Mutating a nanobody against an Hpt domain-containing protein

The surface that the nanobody covered on its target, an Hpt domain-containing protein, was mostly helical, with a little loop. It mixed hydrophobic side chains with small, polar and charged ones. All structures and outcomes here were computed predictions, and none came from an assay.

Target sequence: MAVTAEQIAFANPSGEMMLPSRGRPVDLVHLARQSSGDKGLETEILNLFRQQLGLCMDQLRQTTGRERKILAHTIKGSAKAVGAFGLARVASQIEEAPQDDALVAMLGEEVVRIRDFISGLNR

Starting nanobody: EVQLLESGGGLVQPGGSLRLSCAASGRTFNINFMGWFRQAPGKGREFVATIVVSNGKTYYGDSVKGRFTISRDNSKNTAYLQMNSLRAEDTAVYYCAALRLLARSADRGSDTIYWGQGTQVTVSS

Predicted starting complex, target first:
């Protein structure tokens, strides 16, 4: 039987309720809890996220309607998993209003902040 | 949707060994990581081990390094956890997990983290 999203919340009930780090695009406390503090795993997750996020953003800009909603939903889920809660919030807004190009621009700004942040960690 | 099925749990004496299996089925493309977490009574879920699907890199929680080994069968969507030198504190429900980041645009939106139902491991005399 498949495990539901509620089991994730049960296993780490405070992780989703914790406030993100102020001013940072990725909540490192949340990410550390997902990786139990393993820095190698955190780095691998963030590098994959950075690589794939650019591709998804390019596709999102070129779509609208149902396809954009699907892309936004995907970005939202992955953003929550890595602790990018600001990105997840904007992606959720796009999911609800896929025609709003201002929200897409906001998402792009958040993506730039995340990519710069991750690049800074890899230096 | 991805479905994860764990097997291999059971009762074992301290110092003994068990091998857990986690078979992934369904829409399994673009799974990036497979791994194991555990939860002892009254405690939160603890990271045990993960394997990166694309390159085979492995990561372990500090409490299991040197005793546990995670591996994956490339021809199957199955991860294994070899648990050696088991101790009483390893007693827990072990959950398989799979992580899929940013699936391709042609895919429908889906959950990012998938969990198995769990398998009990009990280390006792």
């Amino acid at each position: 039987m498949a495990v539901t999203a509620e089991q994730i919340a049960f296993a780490n009930p405070s992780g989703e309720m914790m406030l993100p780090s102020r001013g940072r695009p990725v909540d490192l406390v949340h990410l550390a809890r997902q990786s139990s503090g393993d820095k190698g795993l955190e780095t691998e997750i963030l590098n994959l996220f950075r690589q794939q996020l650019g591709l998804c953003m390019d596709q999102l800009r070129q779509t609208t309607g149902r396809e954009r909603k699907i892309l936004a939903h995907t970005i939202k889920g992955s953003a929550k998993a890595v602790g990018a809660f600001g990105l997840a919030r904007v992606a959720s807004q796009i999911e609800e209003a896929p025609q709003d190009d201002a929200l897409v621009a906001m998402l792009g700004e958040e993506v730039v902040r995340i990519r710069d942040f991750i690049s800074g960690l890899n230096r | 949707e991805v479905q994860l099925l764990e097997s291999g749990g059971g009762l074992v004496q301290p110092g003994g060994s068990l091998r857990l299996s986690c078979a992934a089925s369904g829409r399994t493309f673009n799974i990036n990581f497979m791994g194991w977490f555990r939860q002892a009574p009254g405690k939160g879920r603890e990271f045990v081990a993960t394997i990166v699907v694309s390159n085979g890199k492995t990561y372990y929680g500090d409490s299991v390094k040197g005793r546990f080994t995670i591996s994956r069968d490339n021809s199957k969507n199955t991860a294994y956890l070899q648990m050696n030198s088991l101790r009483a504190e390893d007693t827990a429900v072990y959950y398989c997990a799979a992580l899929r980041l940013l699936a391709r645009s042609a895919d429908r939106g889906s959950d990012t983290i998938y969990w198995g139902q769990g398998t009990q491991v009990t280390v006792s005399s």

Each mutant was built on the best design so far, the incumbent, and compared with it. Mutations were always in the binder, and were carried forward only if the mutant displaced the incumbent.

The first mutant changed Y to W at position 59 in CDR2 and T to P at position 112 in CDR3. Y59 had rested on target D38, G40, L41 and E44, while T112 had hydrogen-bonded to the backbone of target G77 and S78. In this variant, the binder's predicted hold was much stronger, and it became the incumbent. W59 kept the same neighbours, P112 lay against target G77, S78 and A81, and binder R108 no longer sat near the like charge of target R66. A broader aromatic ring and a stiffer loop may have helped, though neither was tested alone.

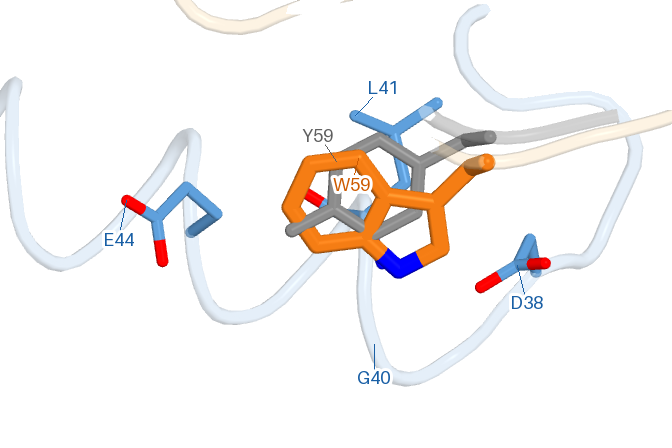
Y to W at position 59, with the old side chain gray, the new one orange, and target D38, G40, L41 and E44 blue. Throughout, dashed lines are the polar contacts of just the one model drawn; the description keeps to bonds found in a majority of the models.

Next came F to L at position 33 in CDR1 and L to H at position 102 in CDR3. F33 had covered target L41, E44, I45 and L48; L102 had nestled among target F49, Q52, L53, C56, I75 and S78. The verdict was a probable large impairment. No reliable pose emerged, but polar histidine plausibly suited that largely hydrophobic pocket poorly.

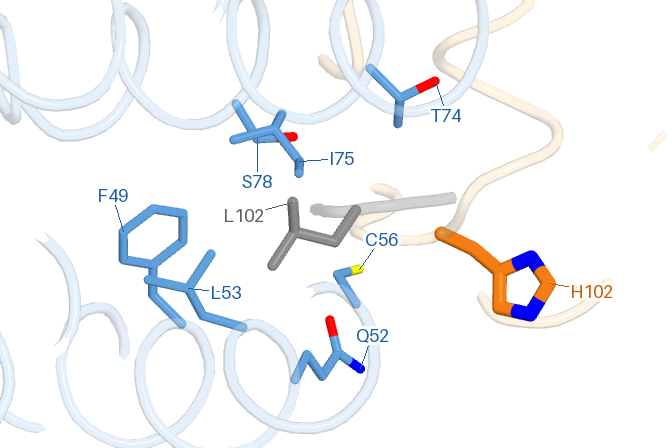
L to H at position 102, overlaid on the earlier pose, near target F49, L53 and I75.

Another mutant paired N to S at position 32 in CDR1 with L to I at position 102. N32 had grazed target L48 and Q52, and L102 had occupied the pocket. The model said the pair greatly weakened the interface. It could not place the binder confidently; perhaps the pocket needed leucine's shape as well as its hydrophobicity.

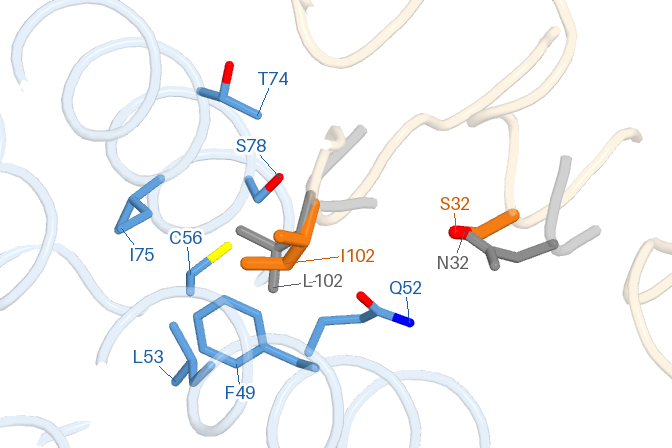
L to I at position 102 and N to S at position 32, with target F49, Q52 and I75.

Three CDR3 mutations followed: L to Y at position 102, R to I at position 104 and P to Y at position 112. L102 had sat in the pocket and P112 against target G77, S78 and A81, while R104 had no stable partner. The expected hold was far weaker. The pose was uncertain, so crowding by the tyrosines remained a guess.

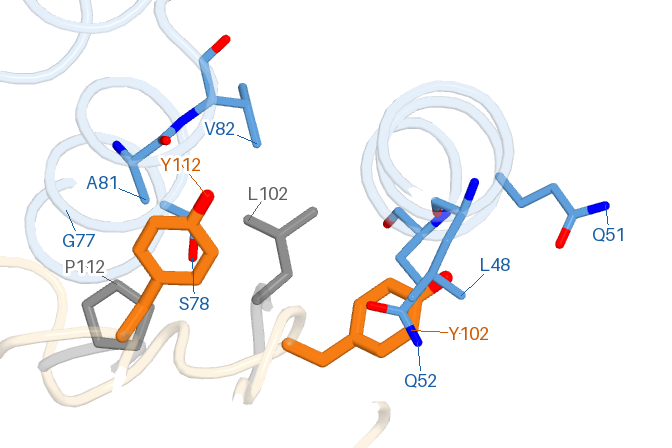
L to Y at position 102 and P to Y at position 112, overlaid on the earlier pose, with target Q52, S78 and A81.

Also in CDR3 came L to M at position 101, R to T at position 108 and I to T at position 113. L101 had touched target F49, R108 had lacked a steady partner, and I113 had brushed target Q34 and A81. The prediction was a probable impairment. M101 reached target L48, F49, S78 and V82, T108 grazed target H73, and T113 lost contact. Methionine's wider reach left the decline unexplained.

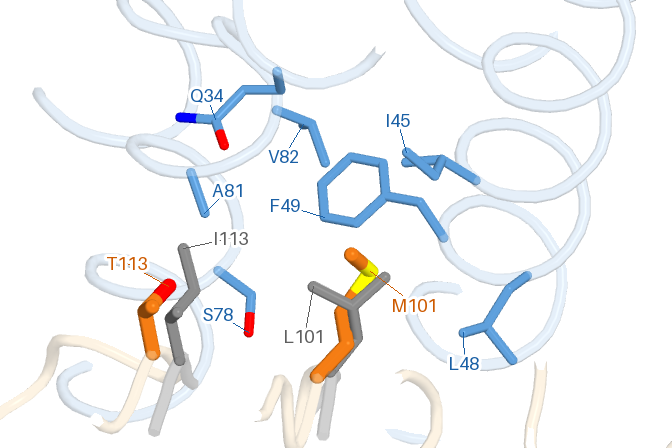
L to M at position 101 and I to T at position 113, with target L48, F49 and A81.

The next mutant changed F to L at position 33 and, in CDR3, S to A at position 105 and G to D at position 109. F33 had covered target L41, E44, I45 and L48, S105 had made no lasting contact, and G109 had skimmed target H73. The model said these mutations strengthened the interface, and all three entered the incumbent. The binder shifted: L33 touched only target I45, the A105 backbone hydrogen-bonded to target T74, and D109 still skimmed H73. Binder N32 and the L101 backbone gained hydrogen bonds to target Q52, and R104 settled on target I70. The gain probably reflected this reseating as a whole.

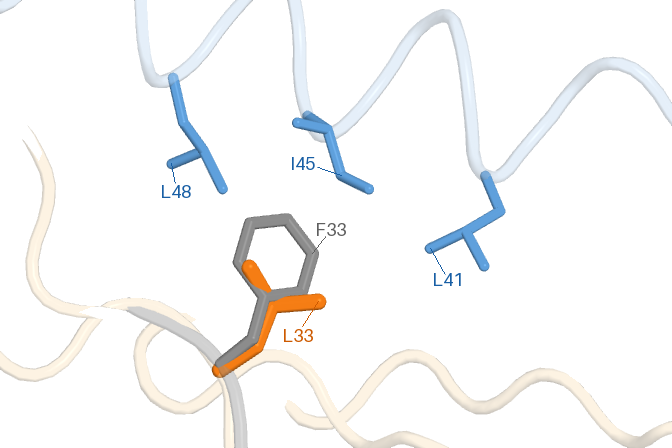
F to L at position 33, with the old binder overlaid on the new pose beside target L41, I45 and L48.

Then came R to K at position 104, P to A at position 112 and I to F at position 113. In the new incumbent, R104 had lain on target I70, salt-bridged to E67 despite nearby R66. P112 had touched target S78 and A81, and I113 target L28. This variant's computed hold was much weaker. In a shifted pose, K104 kept only I70, A112 grazed A81, and F113 met target Q34, I45 and A81. Keeping the positive charge apparently did not suffice to keep the salt bridge.

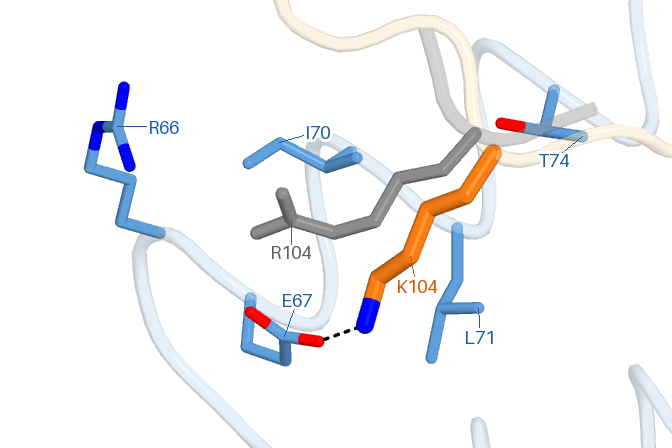
R to K at position 104, with target R66, E67 and I70.

L to A at position 33 was combined with R to M at position 104. L33 had touched target I45, and R104 target E67 and I70. The forecast was a probable severe impairment. A33 scarcely reached I45, M104 lay on target I70 and L71, and binder A105 lost its hydrogen bond. Hydrophobic contact seemingly could not offset these losses.

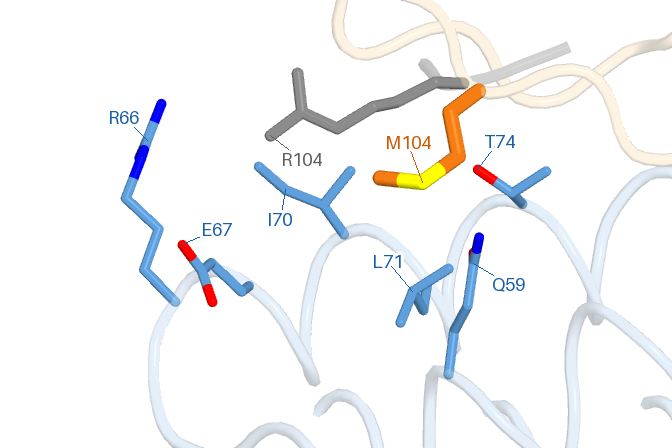
R to M at position 104, with target E67, I70 and L71.

A CDR3 pair changed D to E at position 109 and D to G at position 111. The aspartates had only brushed target H73 and P25, respectively. The model said the pair sharply weakened the interface. Neither replacement made steady contact, and the shifted binder lost hydrogen bonds to target Q52 and H73. One or both aspartates may have supported the loop's shape.

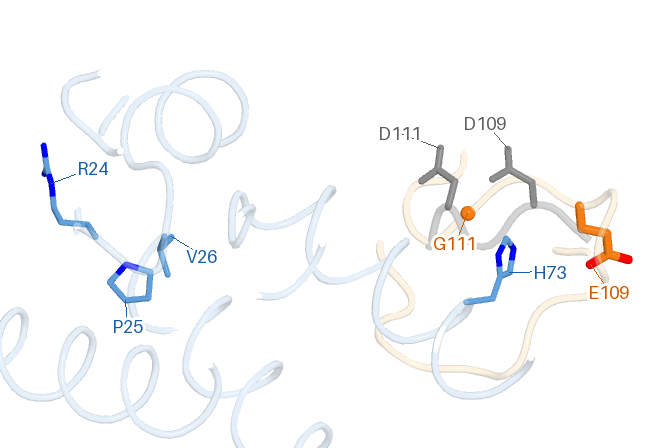
D to G at position 111 and D to E at position 109, with target P25 and H73.

Another CDR3 mutant carried L to G at position 99, R to S at position 104 and A to F at position 105. L99 had grazed target L28, R104 had engaged target E67 and I70, and A105 had bonded to target T74. Its predicted grip was far weaker. Without a trustworthy pose, contacts could not explain why.

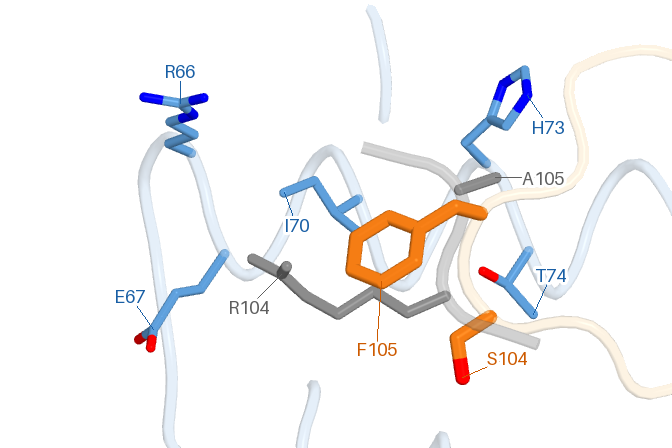
A to F at position 105 and R to S at position 104, with target E67, I70 and T74.

L to S at position 102 came with A to L at position 106, also in CDR3. L102 had filled its pocket, and A106 had rested on target I70. A large impairment was judged probable. S102 merely skimmed target Q52, C56, T74 and S78, L106 had no stable partner, and the shifted binder lost its salt bridge to target E67. Serine was probably too small and polar for the pocket.

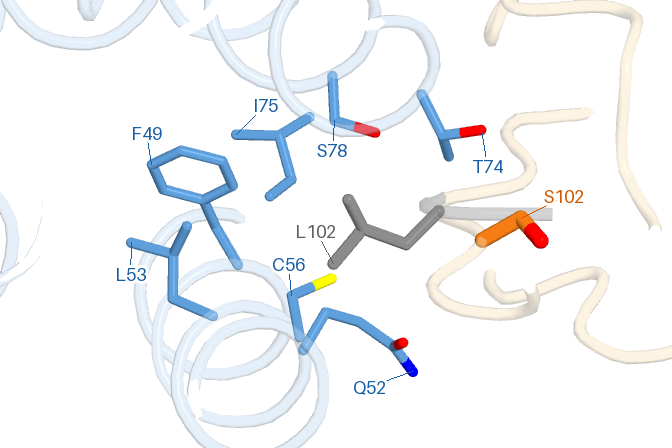
L to S at position 102, with target F49, L53, C56 and I75.

Next were V to I at position 52 in CDR2, R to P at position 104 and A to E at position 106. V52 had touched target E44, R104 target E67 and I70, and A106 that same I70. The model said the set weakened the interface. I52 added target L48, but P104 only grazed target T74 and E106 made no steady contact. The CDR3 losses likely outweighed any gain.

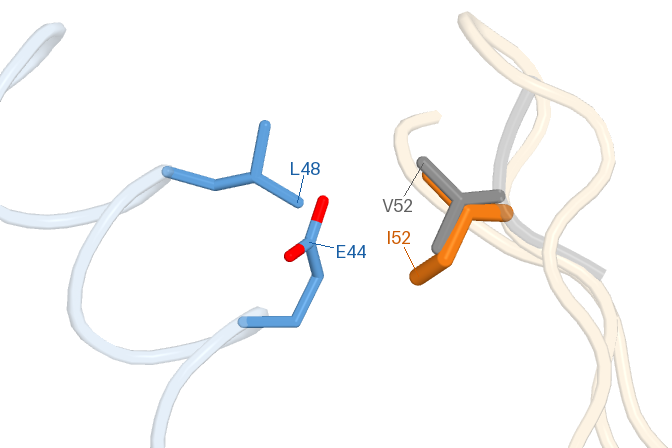
V to I at position 52, with target E44 and L48.

V to L at position 52 was paired with R to F at position 104, again replacing partners of target E44, E67 and I70. The modelled hold was much weaker. L52 stayed on E44, while F104 met target C56, L71 and T74. Binder N55 and K57 lost their bonds to E44, and binder L101 its bond to target Q52. New packing seemed a poor trade for polar links.

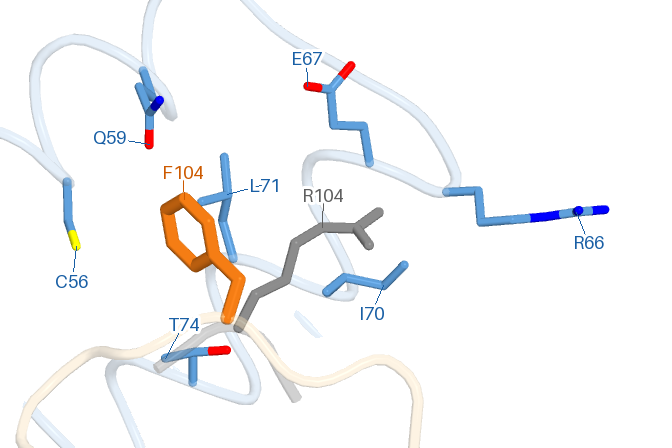
R to F at position 104, with target C56, E67, L71 and T74.

Another mutant changed N to G at position 55 in CDR2, W to Y at position 59 and R to A at position 104. N55 had hydrogen-bonded to target E44, W59 had covered target D38, G40, L41 and E44, and R104 had bridged to target E67. The prediction was a probable steep impairment. In the shifted pose, G55 lost contact, Y59 left D38 but hydrogen-bonded to E44, and A104 brushed target L71 and T74. Losing the salt bridge and the bonds to target Q52 may have contributed.

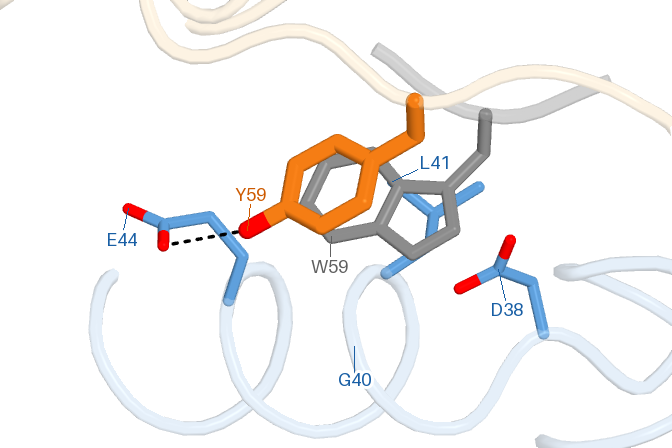
W to Y at position 59, with target D38, G40, L41 and E44.

L to F at position 33 and W to Y at position 59 restored starting residues, alongside A to N at position 105. L33 had touched target I45, W59 the patch around target L41, and A105 target T74. The model said this weakened the interface. F33 regained its broad contacts and Y59 hydrogen-bonded to target E44, but N105 only grazed target I70, H73 and T74. The binder shifted and lost its bonds to target Q52, suggesting that the earlier reseating was partly undone.

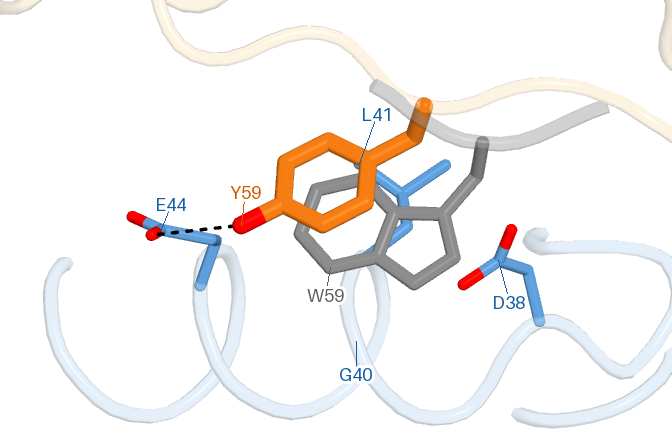
W to Y at position 59, beside target D38, G40, L41 and E44.

In CDR3, L to A at position 101 accompanied A to K at position 103. L101 had pressed against target L48 and F49 and bonded to Q52, while A103 had skimmed target T74. The expected hold was far weaker. No dependable pose resulted, though lost hydrophobic bulk or an awkwardly placed lysine were plausible causes.

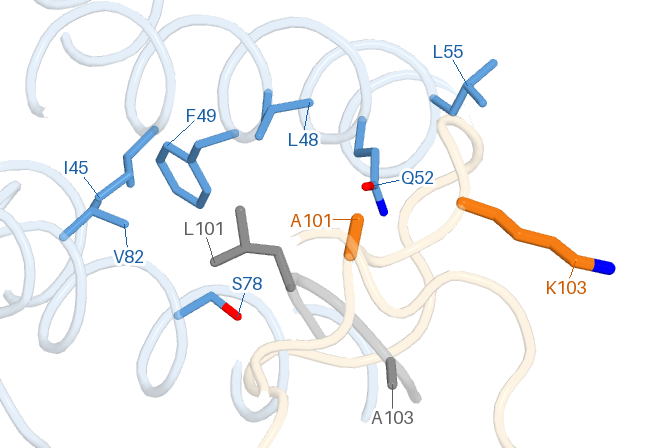
L to A at position 101 and A to K at position 103, overlaid on the earlier pose, with target L48, F49 and Q52.

Then came K to R at position 57 in CDR2, A to F at position 105 and P to L at position 112. K57 had salt-bridged to target E44, A105 had bonded to target T74, and P112 had touched target S78 and A81. The verdict was a probable large impairment. The binder's placement was unresolved; the larger side chains may have lacked room.

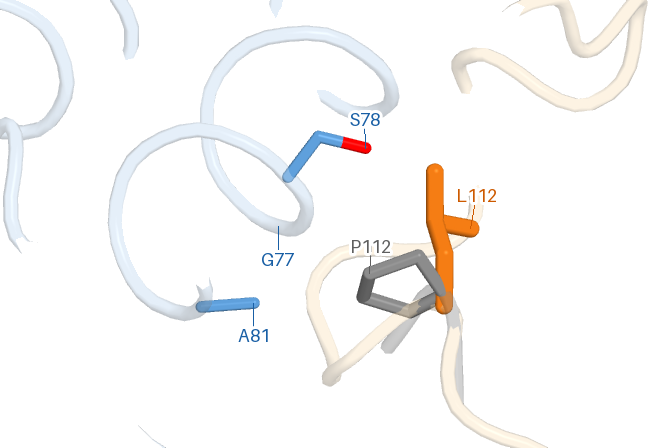
P to L at position 112, overlaid on the earlier pose, with target G77, S78 and A81.

W to Y at position 59 was combined with P to S at position 112. W59 had covered target D38, G40, L41 and E44, and P112 target S78 and A81. The model said the pair greatly weakened the interface. Y59 lost E44, and although S112 hydrogen-bonded to target G77 and S78, the shifted binder lost its links to target Q52 and E67. New local bonds apparently could not repay losses elsewhere.

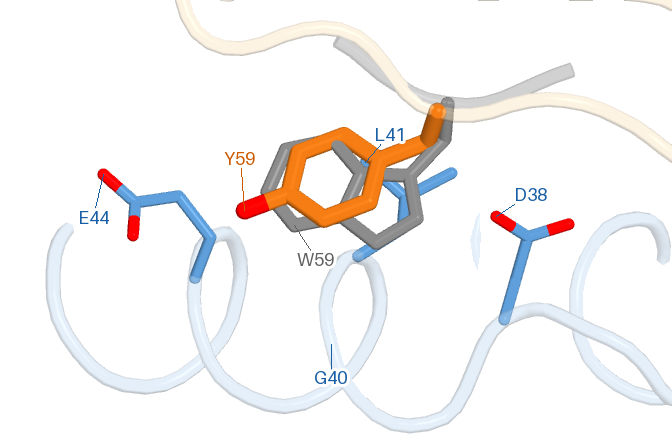
W to Y at position 59, near target D38, G40, L41 and E44.

The best design overall was therefore the sixth mutant, carrying L33, W59, A105, D109 and P112. It was predicted to bind far better than the start, with a confidently modelled interface.

Final sequence: EVQLLESGGGLVQPGGSLRLSCAASGRTFNINLMGWFRQAPGKGREFVATIVVSNGKTWYGDSVKGRFTISRDNSKNTAYLQMNSLRAEDTAVYYCAALRLLARAADRDSDPIYWGQGTQVTVSS

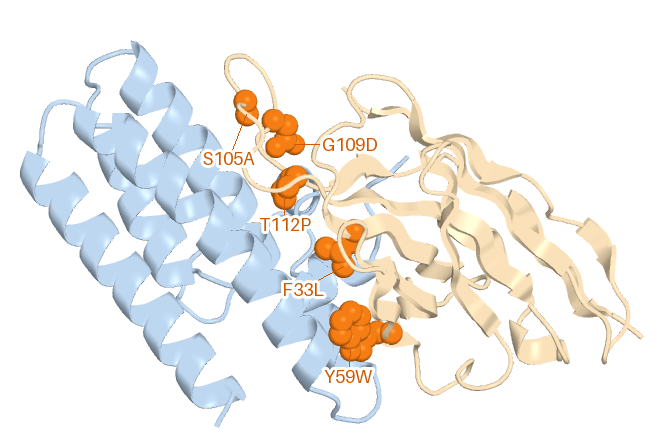
The final complex, with the target pale blue, the binder pale orange, and side chains that differ from the start as orange spheres.

The predictions favored a hydrophobic core in CDR3, with binder L102 in the pocket lined by target F49, L53, C56 and I75, and binder L101 on target L48 and F49. They favored a broad tryptophan at position 59 over target G40 and L41, and a compact, rigid proline at position 112 against target S78 and A81. Polar links surrounded these anchors: binder R104 to target E67, binder N55 and K57 to target E44, and binder N32 and the L101 backbone to target Q52. Binder L33, A105 and D109 were favored as a group.

The predictions disfavored mutants that replaced binder L102 or R104, even conservatively, enlarged position 105, gave up the proline at 112, or altered the aspartates at 109 and 111 together. Because mutations always came in groups, each preference remained an inference. Overall, the predictions favored preserving the binder's seating over adding contacts at any one position.